# Design review: a minibinder against KapD

Target, the bacterial sporulation inhibitor KapD: MHKYQYAVILDFESTCDDIQQLRPQEVIEFPSVLLSLETGDVVDEFEKFVRPHHHPTLTEFCRKLTSIRQCDVDDADSFPQVMQQHLNWLLEHGVSESNGLIVTCGDWDLGTMMPAQCRATVPPIAEIPLIYSRWQNIKRAFCKVLNTRKAPGMAGMLKELNLPLTGRHHRGIDDCRNISTLYQVLIERGATVEATKEVGTSVYSR

Starting binder, 72 residues: QSEAERRERLLERMRRVLRDMRELARRIRENEARIASGGGDSDRILDENQNFIEYYNILAAAFKMLLEELMQ

Structure prediction before any mutation:
């Protein structure tokens, strides 16, 4: 049916403020949940905080929203280091772009945030690893399965499917766990495992 | 700090959040019209809208948090 053996759930948390839109916005949590599409089970989780460079002090709003503490990011590795750790984690599980598909809630994480973060890194990352250039937006799968034109956000999709929101909403690893549950249910209801977006690897052409 | 001063500060912040959300919605609609008219770089405009939508959702979360604080 589909060529993928794994789904890689990914949901960034980033610096934010309710007074102004931060420029650049930077990733502060890089979480991931690995699903086996053969067994339907969670294989492993990846959870790393990321040290922001341009705005190293988190706003009070950001801390309240995400529950990420200043000490969590002060002691964290940089984005290039954490991205390499995520790639290594995928390799350790035998996951590559040939057998694994990243699944996100929306297109922002990989379509907008990833290239913006790579451009903001010192020195910049000009080429994004191939695994991050193709993903399934779970909202599209939700729309197809439920025969609707638009999907709500993660919490709304959980509610529509009568699934509980577990953990802390807006904490990246907990969001990944909830998205994983959503995806498992959508697959049970007949969702196709397929990329819904594919982009180039150059951060300057996006 | 009196309770009245606390409530007024919260209400003022909530009004500002709503104003900013309305402005983001307007910008999103303008960009959608630009795409529909065939003007500009569609990929760049779509990317800008993804950022506006993300910030809109951040402000919606901010409004919910302020409302919860007001009700305490």
């Amino acid at each position: 049916m589909h060529k993928y053996q794994y789904a890689v759930i990914l949901d960034f948390e980033s610096t934010c403020d309710d007074i102004q839109q931060l420029r650049p916005q930077e990733v502060i949590e890089f979480p991931s949940v690995l699903l086996s599409l053969e067994t339907g089970d969670v294989v492993d989780e990846f959870e790393k905080f990321v040290r922001p460079h341009h705005h190293p002090t988190l706003t009070e709003f950001c801390r309240k929203l995400t529950s990420i503490r200043q000490c969590d990011v002060d002691d964290a590795d940089s984005f290039p280091q954490v991205m390499q750790q995520h790639l290594n984690w995928l390799l350790e599980h035998g996951v590559s772009e040939s057998n694994g598909l990243i699944v996100t809630c929306g297109d922002w994480d990989l379509g907008t945030m990833m290239p913006a973060q790579c451009r903001a890194t010192v020195p910049p990352i000009a080429e994004i690893p191939l695994i991050y250039s193709r993903w399934q937006n779970i909202k599209r799968a939700f729309c197809k399965v439920l025969n609707t034109r638009k999907a709500p956000g993660m919490a709304g999709m959980l509610k529509e499917l009568n699934l509980p929101l577990t953990g802390r909403h807006h904490r990246g690893i907990d969001d990944c766990r909830n998205i994983s549950t959503l995806y498992q249910v959508l697959i049970e209801r007949g969702a196709t495992v397929e990329a819904t977006k594919e982009v180039g690897t150059s951060v300057y052409s996006r | 700090q009196s309770e009245a001063e606390r409530r007024e500060r919260l209400l003022e912040r909530m009004r500002r959040v709503l104003r900013d959300m309305r402005e983001l919605a307007r910008r999103i609609r303008e960009n959608e019209a630009r795409i529909a008219s065939g003007g500009g770089d569609s990929d760049r405009i779509l990317d800008e809208n993804q950022n506006f939508i993300e910030y809109y959702n951040i402000l919606a979360a901010a409004f919910k948090m302020l409302l919860e604080e007001l009700m305490q």

The complexes described here were modelled, and every binding outcome is a prediction drawn from them rather than a measurement.

The binder's second helix made most of the starting interface, running from target T112 and W108, past the loop spanning C16 to Q21, to F61, K64 and L65. Binder Y55 lay against target Q20 and Q21 and hydrogen-bonded to the loop's backbone. From the first helix, binder R13 and R16 reached target D18.

## D47A/Q50N/I58K/M65F

On the second helix, D47 hydrogen-bonded to target T112, Q50 grazed target D107, W108 and T112, I58 rested on target C16 and F61, and M65 met target K64 and L65. Benchmarked against the starting design, this variant ranked far lower for predicted binding and had no reliable placement. A charge against nonpolar C16 and F61 was a plausible cause, but four simultaneous changes could not be separated.

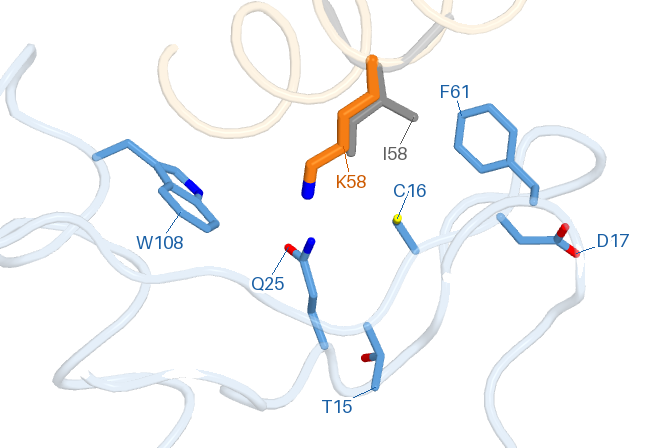
I58K laid onto the earlier design's pose near target C16, F61 and W108, with the old side chain gray, the new one orange and target residues blue. These views use one predicted model apiece and draw its polar contacts as dashes; the text follows the consensus of the predictions, so the two can differ.

## M65W

Binder M65 lay against target K64 and L65. Predicted affinity after the change was lower. Tryptophan touched target E60, F61 and K64 but not L65. Binder A62 gained contact with target D18, while binder N51 lost its backbone hydrogen bond to target Q21. In these surroundings, the bulky ring may have nudged the helix out of position.

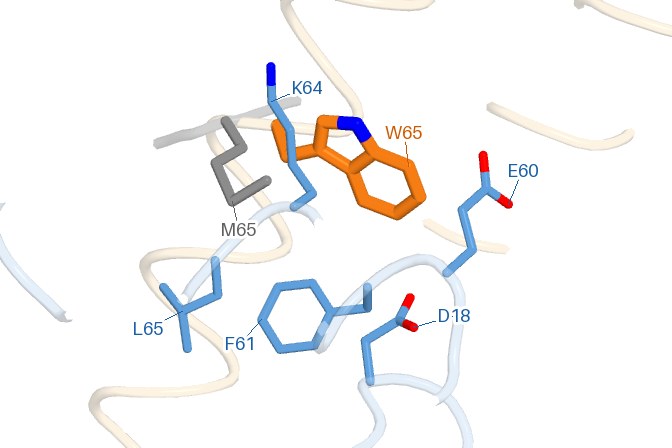
M65W with target E60, F61, K64 and L65.

## D47N/L59M/A61Y/A62V

Binder D47 bonded to target T112, L59 touched target D18, A61 brushed target L65 and H170, and A62 sat against target F61. The computed verdict was much weaker binding, with no dependable docking. Enlarging two alanines may have crowded the interface, though neither change was tested alone.

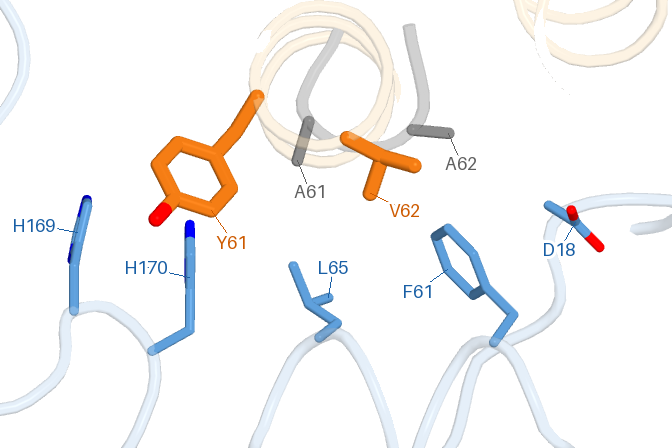
A61Y/A62V with target D18, F61, L65 and H170.

## E12R

E12, on the first helix, had no steady contact with the target. Following the change, the binder was predicted to bind about as strongly as before. Arginine found no partner either, which probably explains why reversing the charge mattered little. Binder A62 picked up contact with target D18, but the change was not kept.

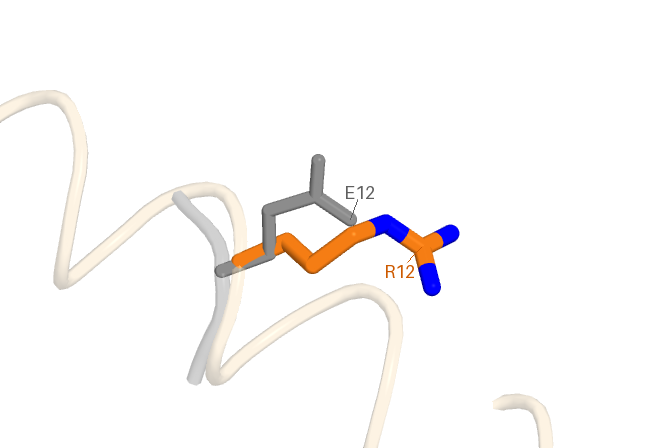
E12R, with no target residue close enough to draw.

## E54L

Binder E54 lay against target W108. The modelled interaction suffered badly with leucine there, and no trustworthy arrangement emerged. Leucine might seem a natural partner for tryptophan, but target Q25 was also nearby, so the position may need a side chain that can accommodate polar neighbors.

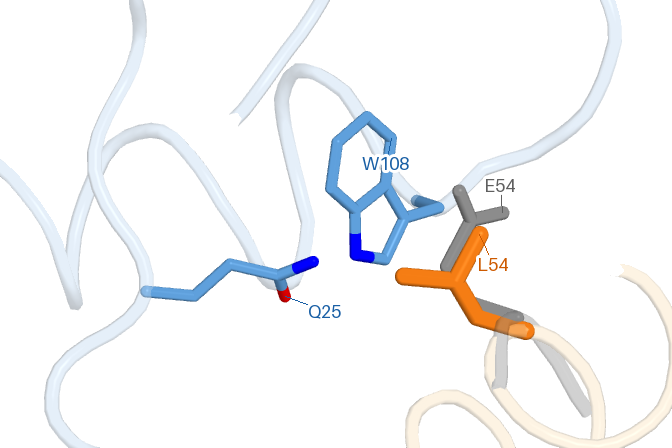
E54L with target Q25 and W108.

## R16F/I58V/L59Q/A61Y

Binder R16 hydrogen-bonded to the backbone of target D18 and leaned on target I19. Binder I58 covered target C16 and F61, L59 met target D18, and A61 skimmed target L65 and H170. Together, the changes greatly diminished predicted binding and left the binder's position uncertain. A lost hydrogen bond, reduced nonpolar cover at 58 or crowding at 61 could each have contributed.

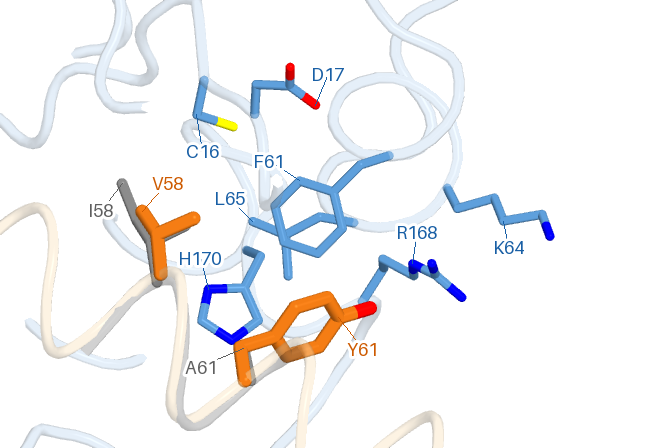
I58V/A61Y laid onto the earlier design's pose near target C16, F61, L65 and H170.

## R13Y/R16Y/E54K/L59I

Binder R13 formed a salt bridge with target D18, which binder R16 and L59 also contacted, while binder E54 touched target W108. Against the best design so far, still the starting one, this variant ranked far lower for predicted binding and could not be placed reliably. Losing both arginines beside an acidic residue may have been costly, but so may the charge reversal at 54.

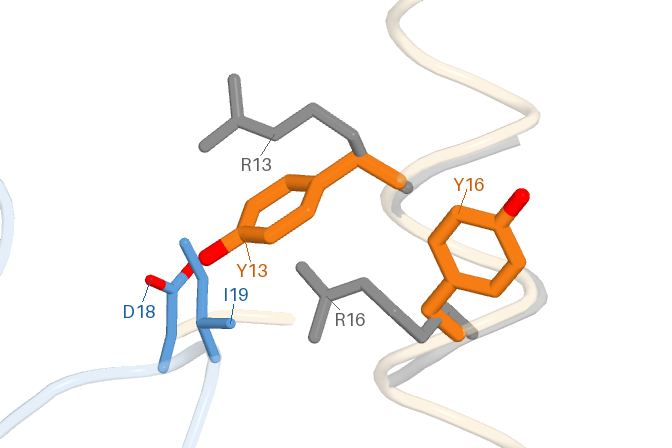
R13Y/R16Y laid onto the earlier design's pose near target D18 and I19.

## I58K

Binder I58, changed alone here, nestled against target C16 and F61. Predicted affinity turned out far lower, with no convincing bound position. Lysine probably placed a poorly solvated charge where the target offered nonpolar surface. This change alone could have accounted for the first variant's result.

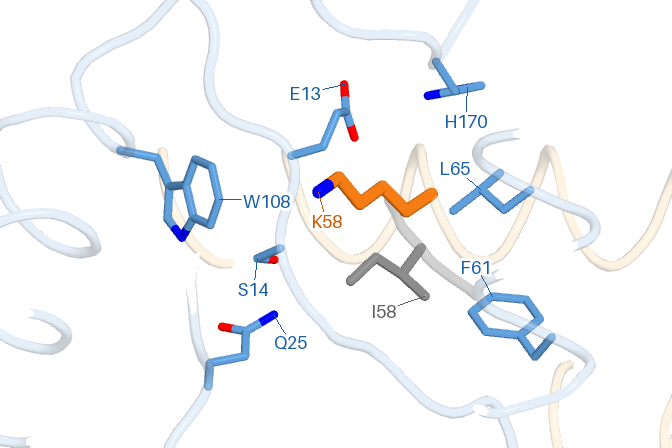
I58K with target E13, F61, L65 and W108.

## N51S

Binder N51 hydrogen-bonded to target W108 and made a backbone hydrogen bond with target Q21. Binding was computed to be essentially unchanged. Serine kept the backbone bond and traded the W108 bond for another to Q21, suggesting that the asparagine side chain was dispensable. The change was not carried forward.

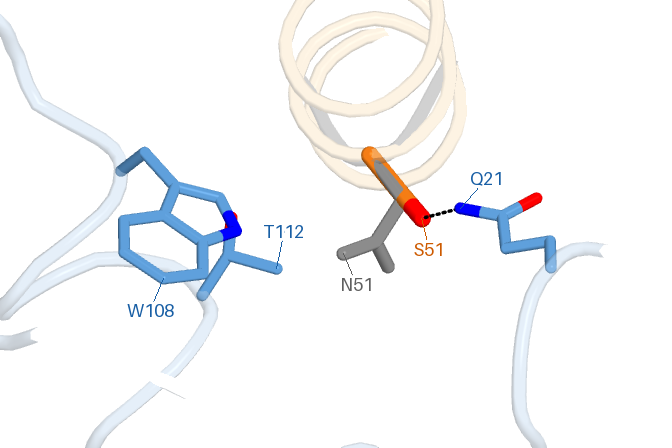
N51S with target Q21, W108 and T112.

## L46E

L46, on the second helix, made no lasting contact with the target. Following the change, the binder was predicted to bind more strongly. Glutamate formed a salt bridge with K197, on a target strand, and the gain most likely came from giving an idle position a complementary charge. This became the best design so far.

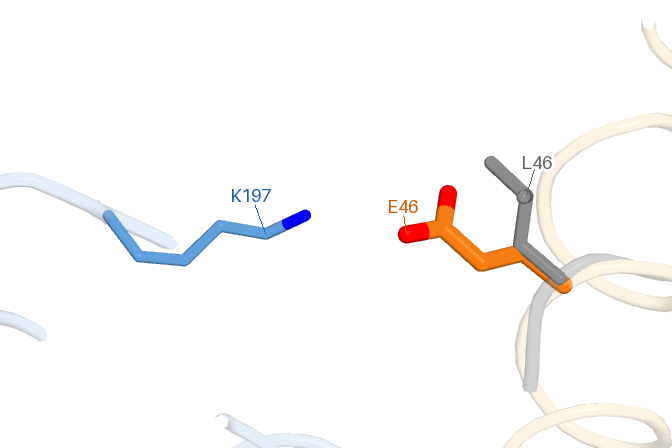
L46E with target K197.

## M65W

With E46 in place, binder M65 still contacted target K64 and L65. The predicted interaction suffered on changing it to tryptophan. The ring again met target E60, F61 and K64 without L65, and binder A62 gained target D18. This time binder D47 lost its hold on target T112, again hinting at a disturbance further along the helix. Methionine stayed.

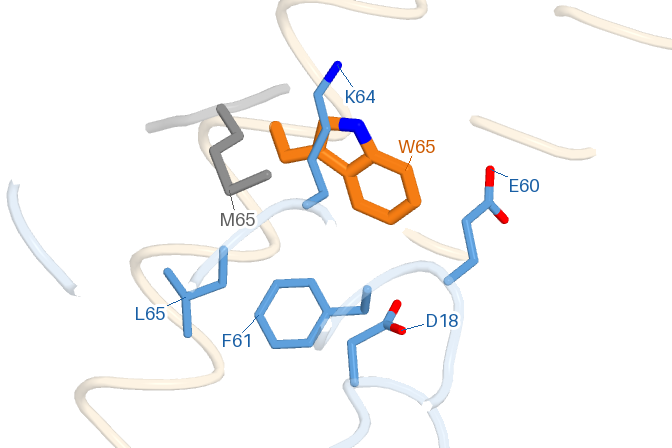
M65W with target E60, F61, K64 and L65.

## E54H

Binder E54 rested against target W108. Histidine there left modelled binding about the same, and it preserved the W108 contact. Binder N51 gained contact with target T112 and M65 with target F61, while the binder's D47 lost T112 and its N51 lost the backbone bond to target Q21. Being both flat and polar, histidine may have suited this spot where leucine did not. It was not retained.

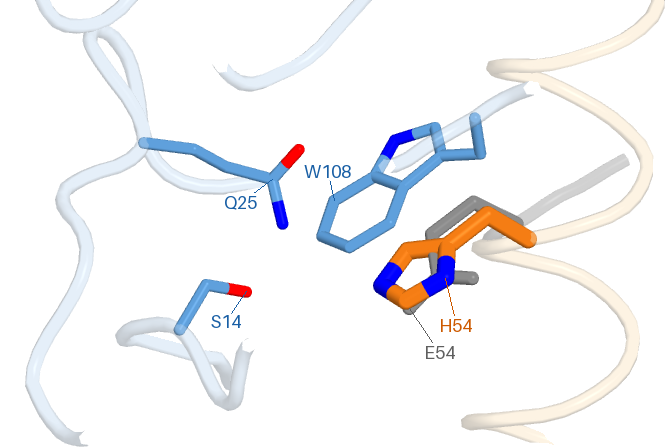
E54H with target S14, Q25 and W108.

## D43I/D47A/N51G/M65W

Along the second helix, D43 had no steady partner, D47 touched and bonded to target T112, N51 bonded to target Q21 and W108, and M65 met target K64 and L65. Benchmarked against the L46E design, this variant ranked higher for predicted binding and became the best design so far.

Binder I43 only brushed target S205 and R206. Binder A47 and G51 made backbone hydrogen bonds with target T112 and Q21, respectively, and W65 now reached target L65 as well as F61 and K64. Binder R44 gained a hydrogen bond to the backbone of target Y204, and Q50 settled against target D107 and W108. Smaller side chains at 47 and 51 may have let the helix sit closer and accommodate the tryptophan, but no single change could be credited.

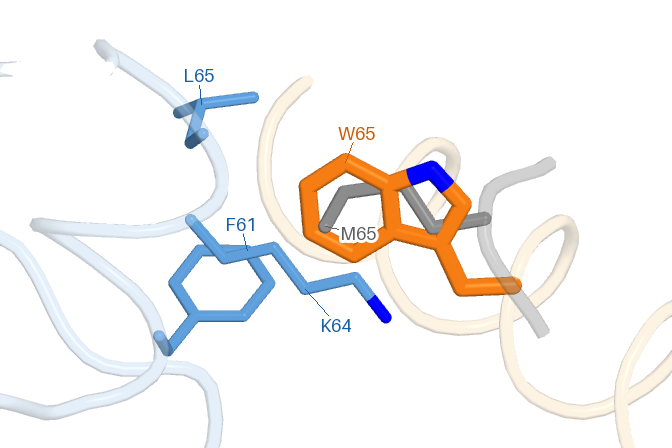
M65W with target F61, K64 and L65.

## I58K

In the updated design, binder I58 still covered target C16 and F61. Predicted affinity following the change was far lower, and the complex had no well-defined geometry. The contacts added elsewhere apparently could not offset a charge on this nonpolar patch, so isoleucine stayed.

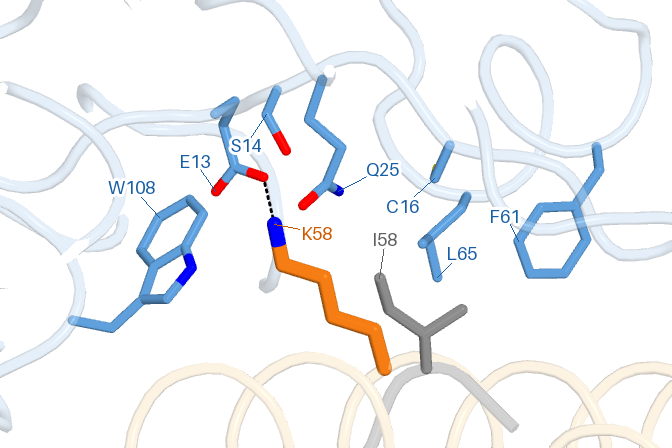
I58K with target C16, F61, L65 and W108.

## R44P

Binder R44 hydrogen-bonded to the backbone of target Y204. The computed result was roughly unchanged binding. Proline made no steady contact, so that bond probably contributed little. Proline usually disrupts helices, but may have been tolerated this near the start of one. Arginine was kept.

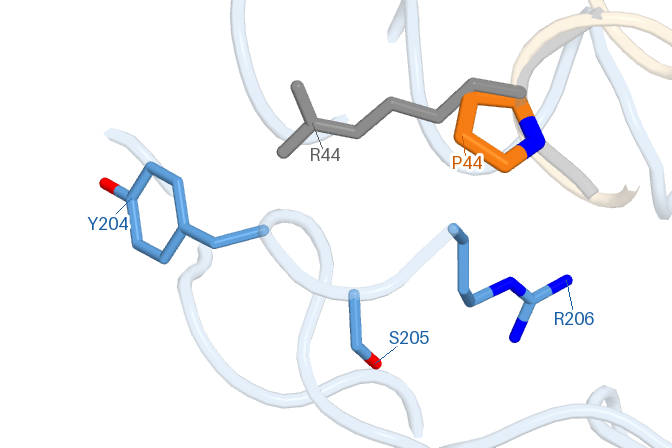
R44P with target Y204, S205 and R206.

## Q50N

Binder Q50 lay against target D107 and W108. With asparagine, the binder was predicted to bind about as strongly as before. The shorter amide reached both residues, which likely explains the tolerance. The change was not adopted.

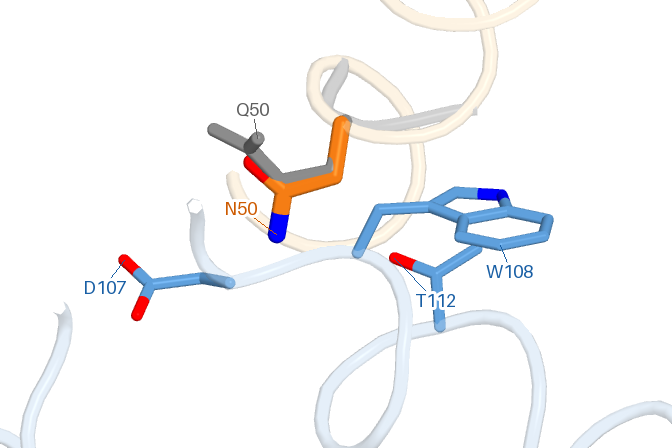
Q50N with target D107, W108 and T112.

## The resulting design

The best design overall carried D43I/L46E/D47A/N51G/M65W: QSEAERRERLLERMRRVLRDMRELARRIRENEARIASGGGDSIRIEAENQGFIEYYNILAAAFKWLLEELMQ

It ranked above the starting binder for predicted binding, and its interface was modelled with confidence.

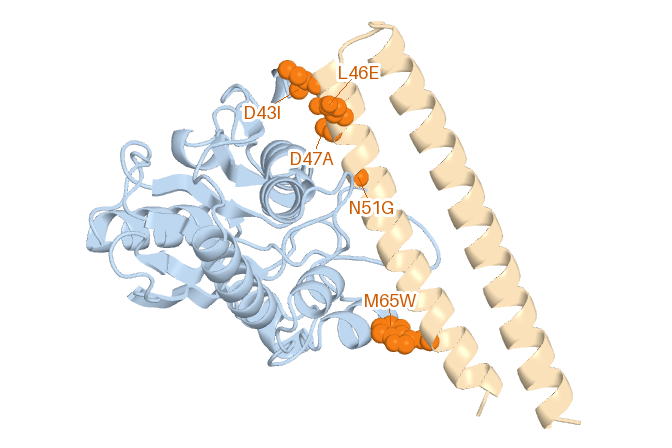
The whole final complex, with the target pale blue, the binder pale orange and the side chains that differ from the start as orange spheres.

## What KapD wants from a binder

The predictions favor a helix with a nonpolar side chain at binder position 58, against target C16 and F61, and a polar one at 54, either glutamate or histidine, against target W108. They also favor an acid at 46 to pair with target K197, the only single change that improved predicted binding. Binder Y55 on the target loop and R13 and L59 at target D18 persisted from start to finish, though none was tested alone.

Small residues at binder positions 47 and 51 and tryptophan at 65 were favored as a set with I43, whereas tryptophan alone was twice disfavored. Binder positions 12, 44 and 50 tolerated the single changes tried. The predictions argue most clearly against lysine at 58 and leucine at 54. Enlarging binder A61 or A62 and replacing R13 or R16 also warrant caution, although that evidence came only from combined changes.